Scientist: The surface this binder covers is a patch of loops and helical turns on a thioredoxin from Betaproteobacteria, where aromatic side chains lie beside acidic ones.

The target is: MSISPQLSPTQPAIQGVVACLCAGWCTTCEAFRPAFAALAQAHPEWRFVWVDIEDHADALETAPGGAPDIDNFPTLLLSQPGGQGFWGTILPQAPLVERLLRQGEQGRLPRLTQAGLAEVVTALAESPDCQP

The starting 92-residue minibinder is: MSKEEFKKLFKKYFKMFLKNSKDIKIIKFSEEIIEKLFEIFYNSGDDDDEGLDKFLRRKLKKYKKLVEKVKKFLRFIKRKFKRLKRREREKQ

This is the structural model for those sequences.
């Protein structure tokens, strides 16, 4: 396995942010994280963020309406600069995430109604423990 | 929601947690233990986990990582209950 250079923190992700919201007690999330990290290396045009919703609960509560009520994991957020995105529970499978990334690159994602949450999650991308 | 409604919901989520946490399978939580945990949990403050910590360390002794995992889950539930209370007020 080769280690690729990390994307510079100051280099913008052209397409947007893709975040996986999970809980540290969830075994499905633990099993998915390596695949999410591999996706991040394969798709440098997106900023990948890993959000443990308990570790970052205070930040998430600052979103309008408070932290999202998540009952199923993983939950994925895609947010593009033009206001398009995706919010929902996904099967923890890399090809499904890649399909959503392709839809975003093609301008086919709908309007994201969770814009405030997306701002909070985007800010979390700078935190060391939110790296994929 | 009443205390009994919260207790029912707590038990539901705790059983889901146990079912979905392979590393905790080796430890059996009886209904009586889950209810005692709920009582300690329900009466604890947001920043006060001393009683929870003592109870969990006694129950889980050798499994220190599981204590932290259960505590993370309990914080998740406490926040979920707080959000449910907030949403009920917003509907009024």
């Amino acid at each position: 396995m080769s280690i690729s250079p990390q994307l510079s923190p100051t280099q913008p992700a052209i397409q947007g942010v893709v975040a996986c919201l999970c809980a540290g007690w969830c075994t499905t999330c633990e099993a998915f994280r390596p695949a999410f990290a591999a996706l991040a290396q394969a798709h440098p045009e997106w900023r990948f963020v890993w959000v443990d919703i308990e570790d970052h609960a205070d930040a998430l509560e600052t979103a309008p309406g408070g932290a999202p009520d998540i009952d199923n994991f993983p939950t994925l957020l895609l947010s593009q600069p033009g206001g398009q995105g995706f919010w929902g529970t996904i099967l923890p499978q890399a090809p499904l995430v890649e399909r959503l990334l392709r839809q975003g690159e093609q301008g086919r994602l709908p309007r994201l109604t969770q814009a405030g949450l997306a701002e909070v999650v985007t800010a979390l991308a700078e935190s060391p423990d939110c790296q994929p | 929601m009443s205390k009994e409604e919260f207790k029912k919901l707590f038990k539901k989520y705790f059983k889901m947690f146990l079912k979905n946490s392979k590393d905790i399978k080796i430890i059996k939580f009886s209904e009586e233990i889950i209810e005692k945990l709920f009582e300690i949990f329900y009466n604890s403050g947001d920043d006060d986990d001393e009683g929870l910590d003592k109870f969990l360390r006694r129950k889980l002794k050798k499994y220190k990582k599981l204590v932290e995992k259960v505590k993370k889950f309990l914080r998740f539930i406490k926040r979920k209950f707080k959000r449910l209370k907030r949403r009920e007020r917003e509907k009024q």

Colleague: The binder's first and fourth helices meet around target Trp25, and basic residues along the fourth face the target's acids. Every structure and binding effect here is computed, not measured.

Scientist: The first mutant swaps the binder's phenylalanine 76 to histidine and arginine 83 to leucine. Phe76 packs against target Trp25, Ile53, Glu54 and Phe73, while Arg83 pairs with target Glu61 and touches Ala67. What is the predicted effect on binding?

Colleague: Decline. No reliable pose emerges. A more polar ring in a hydrophobic site and a lost salt bridge could each be responsible.

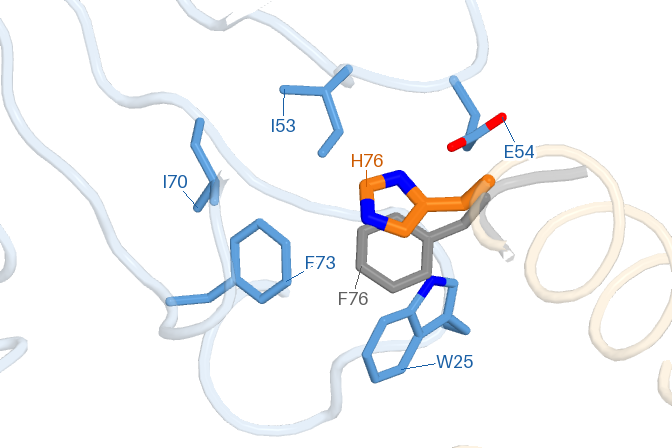
Phenylalanine 76 to histidine, overlaid on the earlier pose near target Trp25, Ile53 and Phe73, with the old side chain gray, the new one orange and target residues blue. Throughout, dashed lines are the polar contacts of just the one model drawn; the discussion ignores those that don't recur across predictions.

Scientist: Take arginine 75 to tyrosine and arginine 87 to tyrosine. Arg75 grazes target Glu54, and Arg87 forms a salt bridge with target Asp69. How does modelled recognition change?

Colleague: It worsens, and the binder's placement becomes uncertain. Both swaps remove positive charge beside an acidic surface, which may explain it.

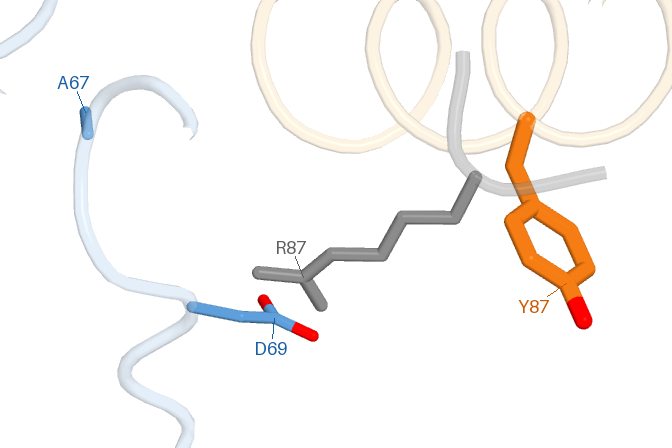
Arginine 87 to tyrosine, overlaid on the earlier pose beside target Ala67 and Asp69.

Scientist: What about phenylalanine 76 to tryptophan alone, against target Trp25, Ile53, Glu54 and Phe73? Is that expected to bind worse?

Colleague: No, about equally, so the baseline stays. Trp76 packs on the same residues, though the backbone hydrogen bond to target Glu54 goes. Binder Lys72 now touches that glutamate, and Arg79 reaches target Asp58. The site seems to accept a larger ring.

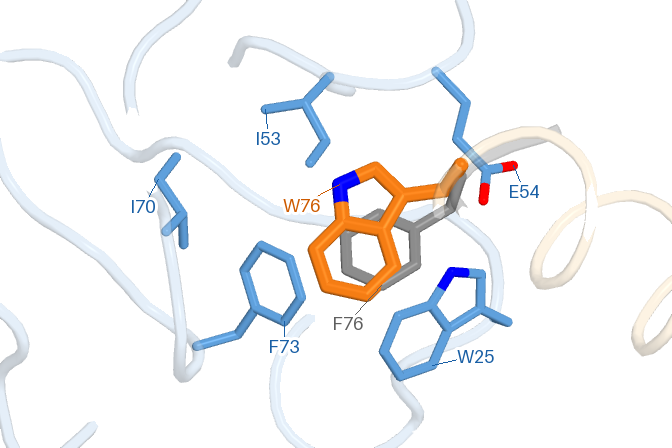
Phenylalanine 76 to tryptophan among target Trp25, Ile53, Glu54 and Phe73.

Scientist: Now arginine 79 to asparagine with arginine 83 to lysine. Arg79 pairs with target Glu54 and rests on Ala57, and Arg83 pairs with target Glu61. What is the prediction?

Colleague: Decline, with no dependable pose. Asparagine is short and neutral, and lysine lacks arginine's broad hydrogen-bonding head, so either might weaken the grip on the glutamates.

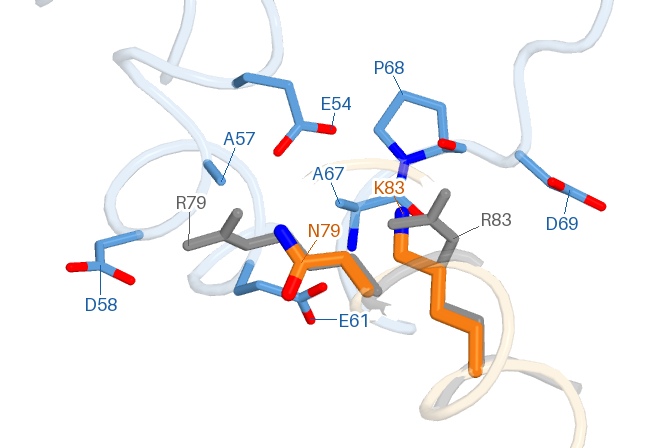
Arginine 79 to asparagine and arginine 83 to lysine, overlaid on the earlier pose near target Glu54, Ala57 and Glu61.

Scientist: Lysine 72 to arginine comes with phenylalanine 76 to tryptophan. Lys72 bridges to target Asp52 and Asp55, near Phe76's aromatic site. What happens to predicted recognition?

Colleague: It is essentially unchanged. Arg72 keeps those salt bridges and adds target Glu54, but Trp76 loses touch with target Trp25 and Phe73. The gains and losses may cancel, and neither swap is kept.

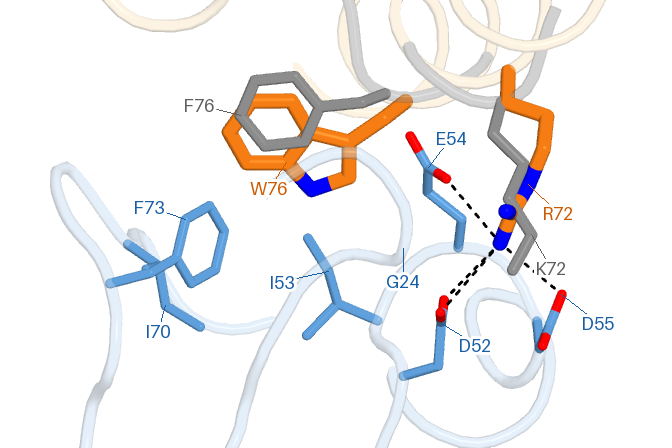
Lysine 72 to arginine and phenylalanine 76 to tryptophan near target Asp52, Ile53, Glu54 and Asp55.

Scientist: Suppose only arginine 79 to leucine, where Arg79 meets target Glu54 and Ala57. Should we expect worse binding?

Colleague: Yes, worse, and the model cannot settle on a pose. Leucine could cover an alanine but cannot pair with a glutamate, which suggests the charge matters here.

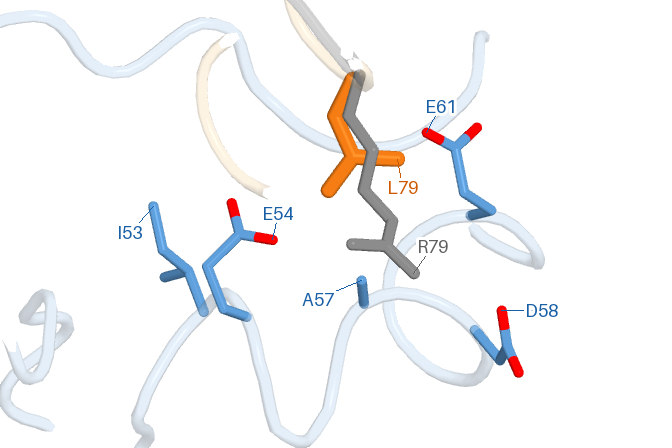
Arginine 79 to leucine, overlaid on the earlier pose near target Glu54 and Ala57.

Scientist: And lysine 72 to methionine, at the residue paired with target Asp52 and Asp55? A verdict on the computed effect?

Colleague: Improvement. Met72 gives up the salt bridges to pack on target Gly24 and Trp25, and binder Asn20 gains a hydrogen bond to target Asn72. Exposed ion pairs often yield little because water competes for them, so covering the tryptophan's surroundings may be worth more. This becomes the baseline.

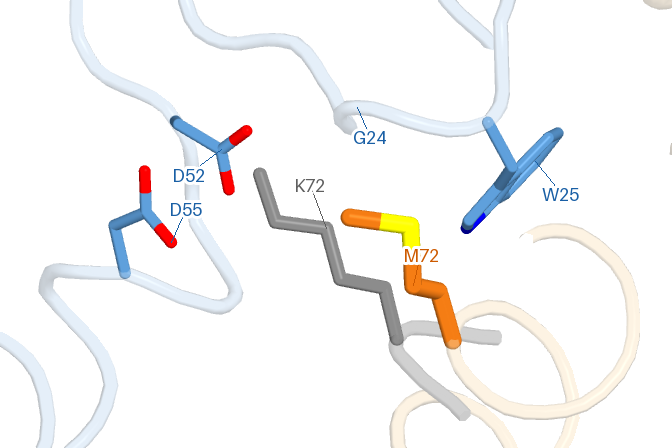
Lysine 72 to methionine near target Gly24, Trp25, Asp52 and Asp55.

Scientist: On that baseline, consider phenylalanine 76 to tryptophan with lysine 78 to arginine. Phe76 sits on target Trp25, Ile53 and Phe73, while Lys78 has no lasting contact. How does modelled recognition respond?

Colleague: It improves greatly, and both swaps join the baseline. Trp76 covers the same residues, Arg78 makes no stable contact, and binder Lys80 loses its salt bridge to target Asp69. The larger ring may fit better alongside Met72, but tryptophan made little difference earlier, and its share cannot be separated from Arg78's.

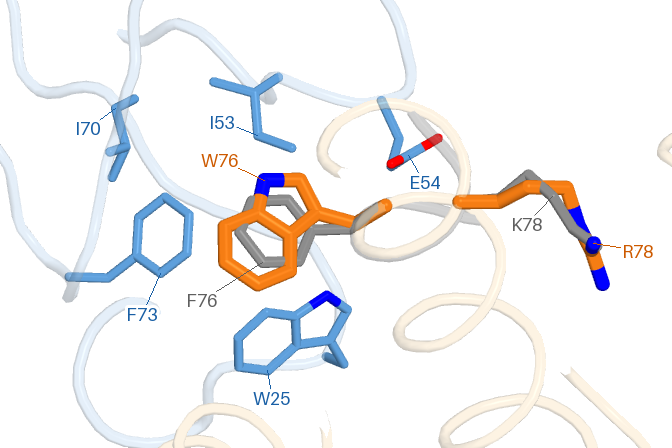
Phenylalanine 76 to tryptophan and lysine 78 to arginine, with target Trp25, Ile53 and Phe73.

Scientist: Then arginine 79 to glutamine, again facing target Glu54 and Ala57. Is binding predicted to be worse?

Colleague: Yes, far worse. Gln79 touches target Glu54 without a salt bridge, and the binder shifts. Its Lys12 and Met16 find new contacts, but its Tyr13 leaves target Asp71 and its Asn20 loses a hydrogen bond to target Thr28. As with leucine, a neutral side chain seems unable to anchor this helix.

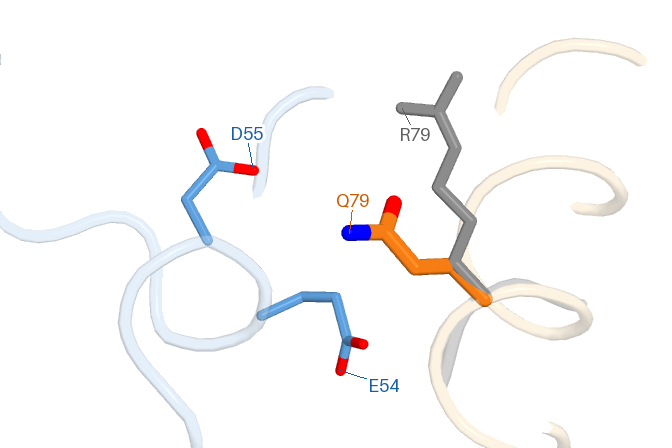
Arginine 79 to glutamine near target Glu54 and Asp55, with the old binder overlaid on the new pose.

Scientist: Here is asparagine 20 to glutamine with lysine 80 to glutamate. Asn20 lies on target Cys26 and hydrogen-bonds to Thr27, Thr28 and Asn72. Lys80 bonds to the backbone of target Ile70. The predicted consequence, briefly?

Colleague: A steep decline, leaving no trustworthy pose. Glu80 would bring negative charge near target Asp69 and Asp71, and the longer Gln20 may fit poorly. Either could contribute.

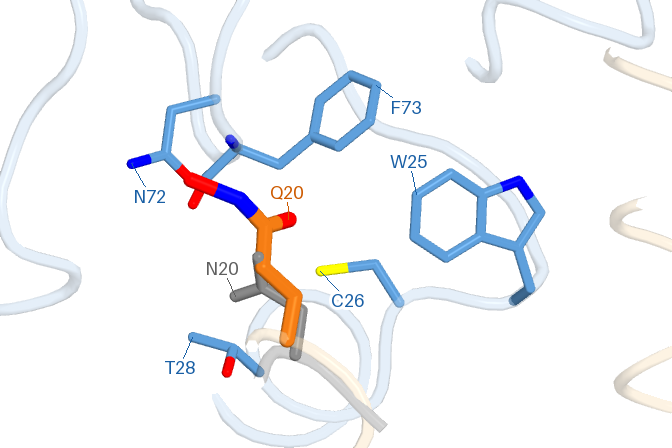
Asparagine 20 to glutamine near target Cys26, Thr28 and Asn72.

Scientist: What of lysine 69 to leucine and methionine 72 to leucine? The binder's Lys69 lies against target Trp25, and Met72 against target Gly24. How is recognition expected to fare?

Colleague: It worsens, although both leucines pack on target Trp25. Target Asp69 also switches partners, from binder Arg87 to Lys80. The contacts offer no clear cause, though flexible, unbranched chains may fit here better.

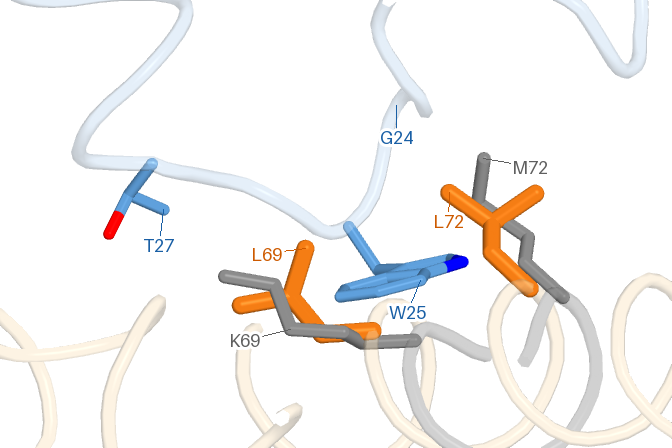
Lysine 69 to leucine and methionine 72 to leucine near target Gly24, Trp25 and Thr27.

Scientist: Phenylalanine 41 to isoleucine and aspartate 49 to glutamate change the second and third helices, and neither residue steadily touches the target. Is modelled binding worse?

Colleague: Yes, much worse. Neither new residue engages the target, yet binder Asn20 loses its hydrogen bond to target Thr28, while Lys80 regains target Asp69. That hardly explains the size of the drop. Perhaps the binder's own fold is disturbed.

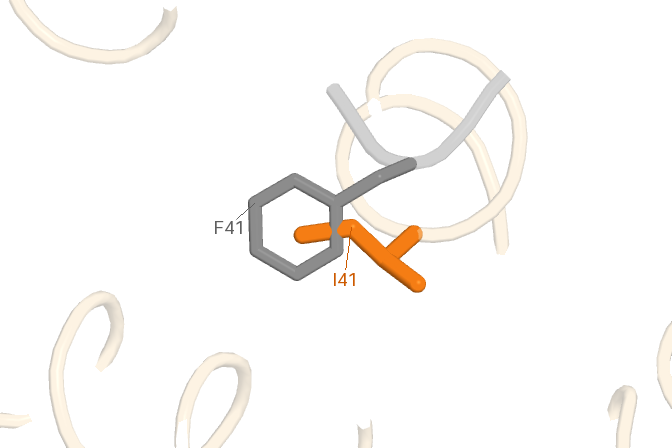
Phenylalanine 41 to isoleucine, with no target residue close enough to show.

Scientist: Consider phenylalanine 6 to lysine with asparagine 20 to valine. Phe6 has no regular target contact, while Asn20 meets target Cys26, Thr27, Thr28 and Asn72. The computed effect?

Colleague: None, or nearly so, and the baseline stands. Lys6 stays clear of the target. Val20 loses the side-chain hydrogen bonds but keeps backbone bonds to target Thr27 and Thr28, and packs on Trp25 and Cys26. Backbone pairing may matter more here than the amide.

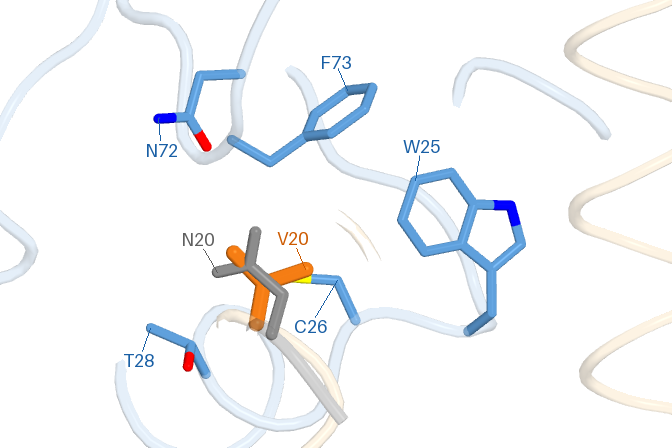
Asparagine 20 to valine near target Trp25, Cys26 and Thr28.

Scientist: Now tryptophan 76 to valine and lysine 80 to tryptophan. Trp76 covers target Trp25, Ile53 and Phe73, and Lys80 bonds to target Ile70's backbone. What does the prediction say about recognition?

Colleague: It worsens sharply, with no credible pose. Valine probably underfills the aromatic site, while Trp80 puts uncharged bulk beside an acidic loop.

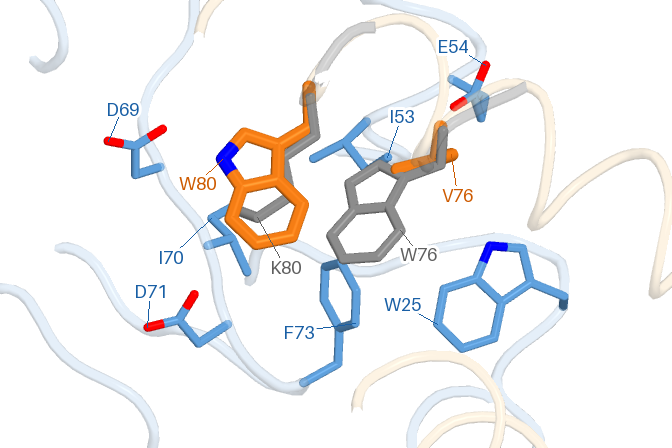
Tryptophan 76 to valine and lysine 80 to tryptophan, overlaid on the earlier pose near target Trp25, Ile53, Ile70 and Phe73.

Scientist: Another mutant has tryptophan 76 to lysine and arginine 86 to histidine. Trp76 occupies that same site, and Arg86 only brushes target Glu61, Gly65 and Gly66. Is it expected to bind worse?

Colleague: Yes, far worse, and its position is unresolved. Putting a charge among hydrophobic side chains is the likelier cause, though His86 cannot be ruled out.

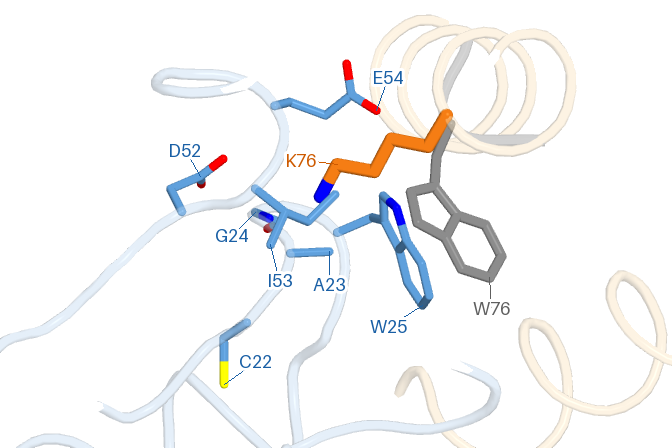
Tryptophan 76 to lysine, overlaid on the earlier pose near target Trp25, Ile53 and Glu54.

Scientist: Take serine 21 to leucine with lysine 80 to asparagine. Ser21, in a loop, hydrogen-bonds to the backbone of target Trp25, as Lys80 does to that of target Ile70. What is the short prediction?

Colleague: A large decline, without a convincing pose. Leucine's side chain cannot hydrogen-bond, and Asn80 is shorter and uncharged, so both backbone contacts may suffer.

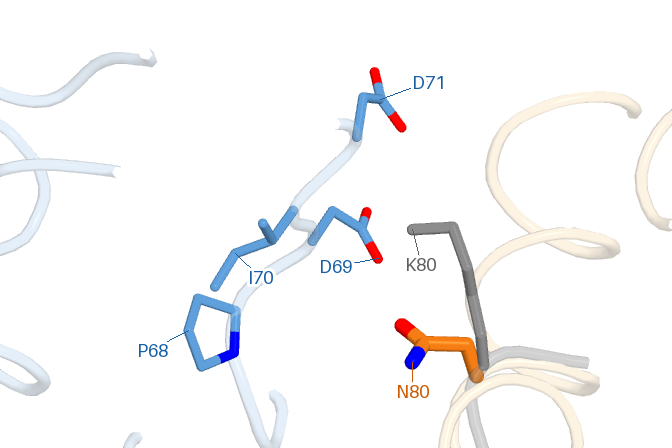
Lysine 80 to asparagine, overlaid on the earlier pose near target Asp69, Ile70 and Asp71.

Scientist: And serine 21 to asparagine with lysine 59 to tyrosine? Ser21 has that bond to target Trp25, and Lys59, in the third helix, has no consistent contact. How does modelled recognition change?

Colleague: It improves, and both swaps enter the baseline. Asn21 keeps the bond and adds target Thr27, through both its backbone and side chain. Binder Asn20 and Lys22 each lose a bond to that threonine, but binder Lys69 gains one. Binder Lys12 also pairs with target Asp71, and Met72 returns to target Trp25. The amide's extra reach plausibly helps, though Tyr59, still off the interface, could act indirectly.

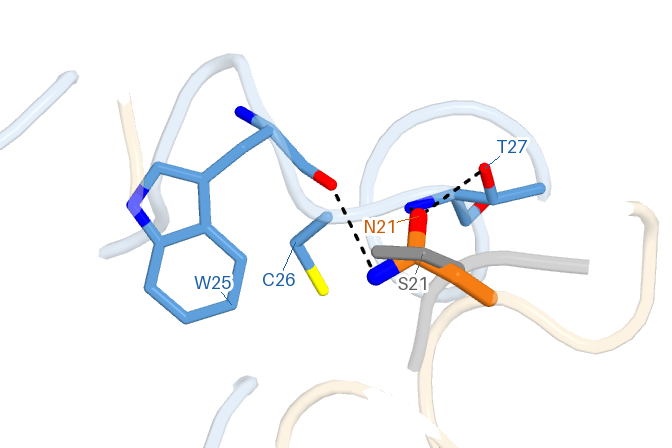
Serine 21 to asparagine beside target Trp25, Cys26 and Thr27.

Scientist: Then methionine 72 to arginine with arginine 83 to serine. Met72 packs on target Gly24 and Trp25, and Arg83 meets target Glu61 and Ala67. Is predicted binding worse?

Colleague: Yes, worse. Arg72 keeps the packing and adds salt bridges to target Asp52 and Glu54, but Ser83 falls out of contact. The new pairs apparently cannot make up for that, although neither swap is isolated.

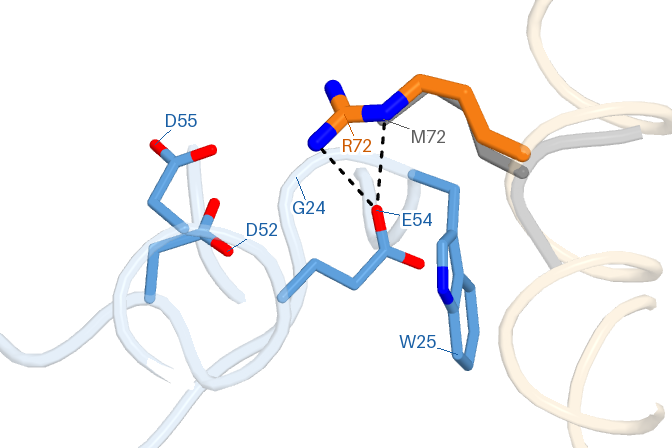
Methionine 72 to arginine near target Gly24, Trp25, Asp52 and Glu54.

Scientist: What about serine 2 to threonine, in a loop with no persistent target contact? A verdict on the expected effect?

Colleague: None to speak of. Thr2 also stays off the target, as might be expected so far from the interface, and the swap is not kept.

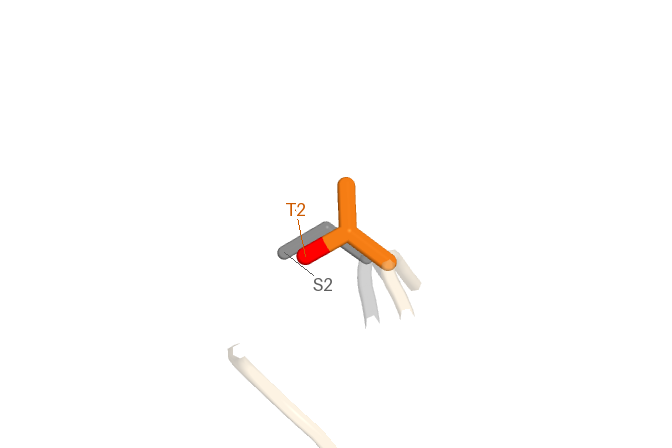
Serine 2 to threonine, with no target residue near enough to draw.

Scientist: Which design comes out best overall?

Colleague: The one carrying Asn21, Tyr59, Met72, Trp76 and Arg78. It has a confidently modelled interface and is predicted to bind far better than the start.

Its sequence is: MSKEEFKKLFKKYFKMFLKNNKDIKIIKFSEEIIEKLFEIFYNSGDDDDEGLDKFLRRYLKKYKKLVEKVKMFLRWIRRKFKRLKRREREKQ

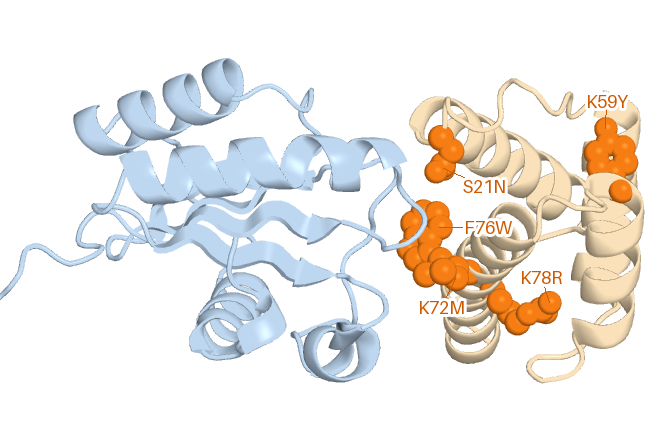
The whole final complex, with the target pale blue, the binder pale orange and side chains that differ from the start as orange spheres.

Scientist: So what does this target want from a binder?

Colleague: The predictions favor enclosing target Trp25 with the binder's Met16, Phe17, Lys69, Met72, Phe73 and a large aromatic at 76 that also reaches target Ile53 and Phe73. At binder position 72, methionine does better than lysine despite giving up salt bridges. Along target Trp25 to Thr28, they favor backbone pairing from binder position 20 and a small hydrogen-bonding side chain at 21.

They also favor keeping the binder's basic row: Arg79 for target Glu54, Lys80 for the Ile70 backbone, Arg83 for Glu61 and Arg87 for Asp69. The case for Arg79 is firmest, since the others change only in pairs. They disfavor neutralizing or reversing those charges, putting small or polar residues at 76, and assuming that positions off the interface are free to change.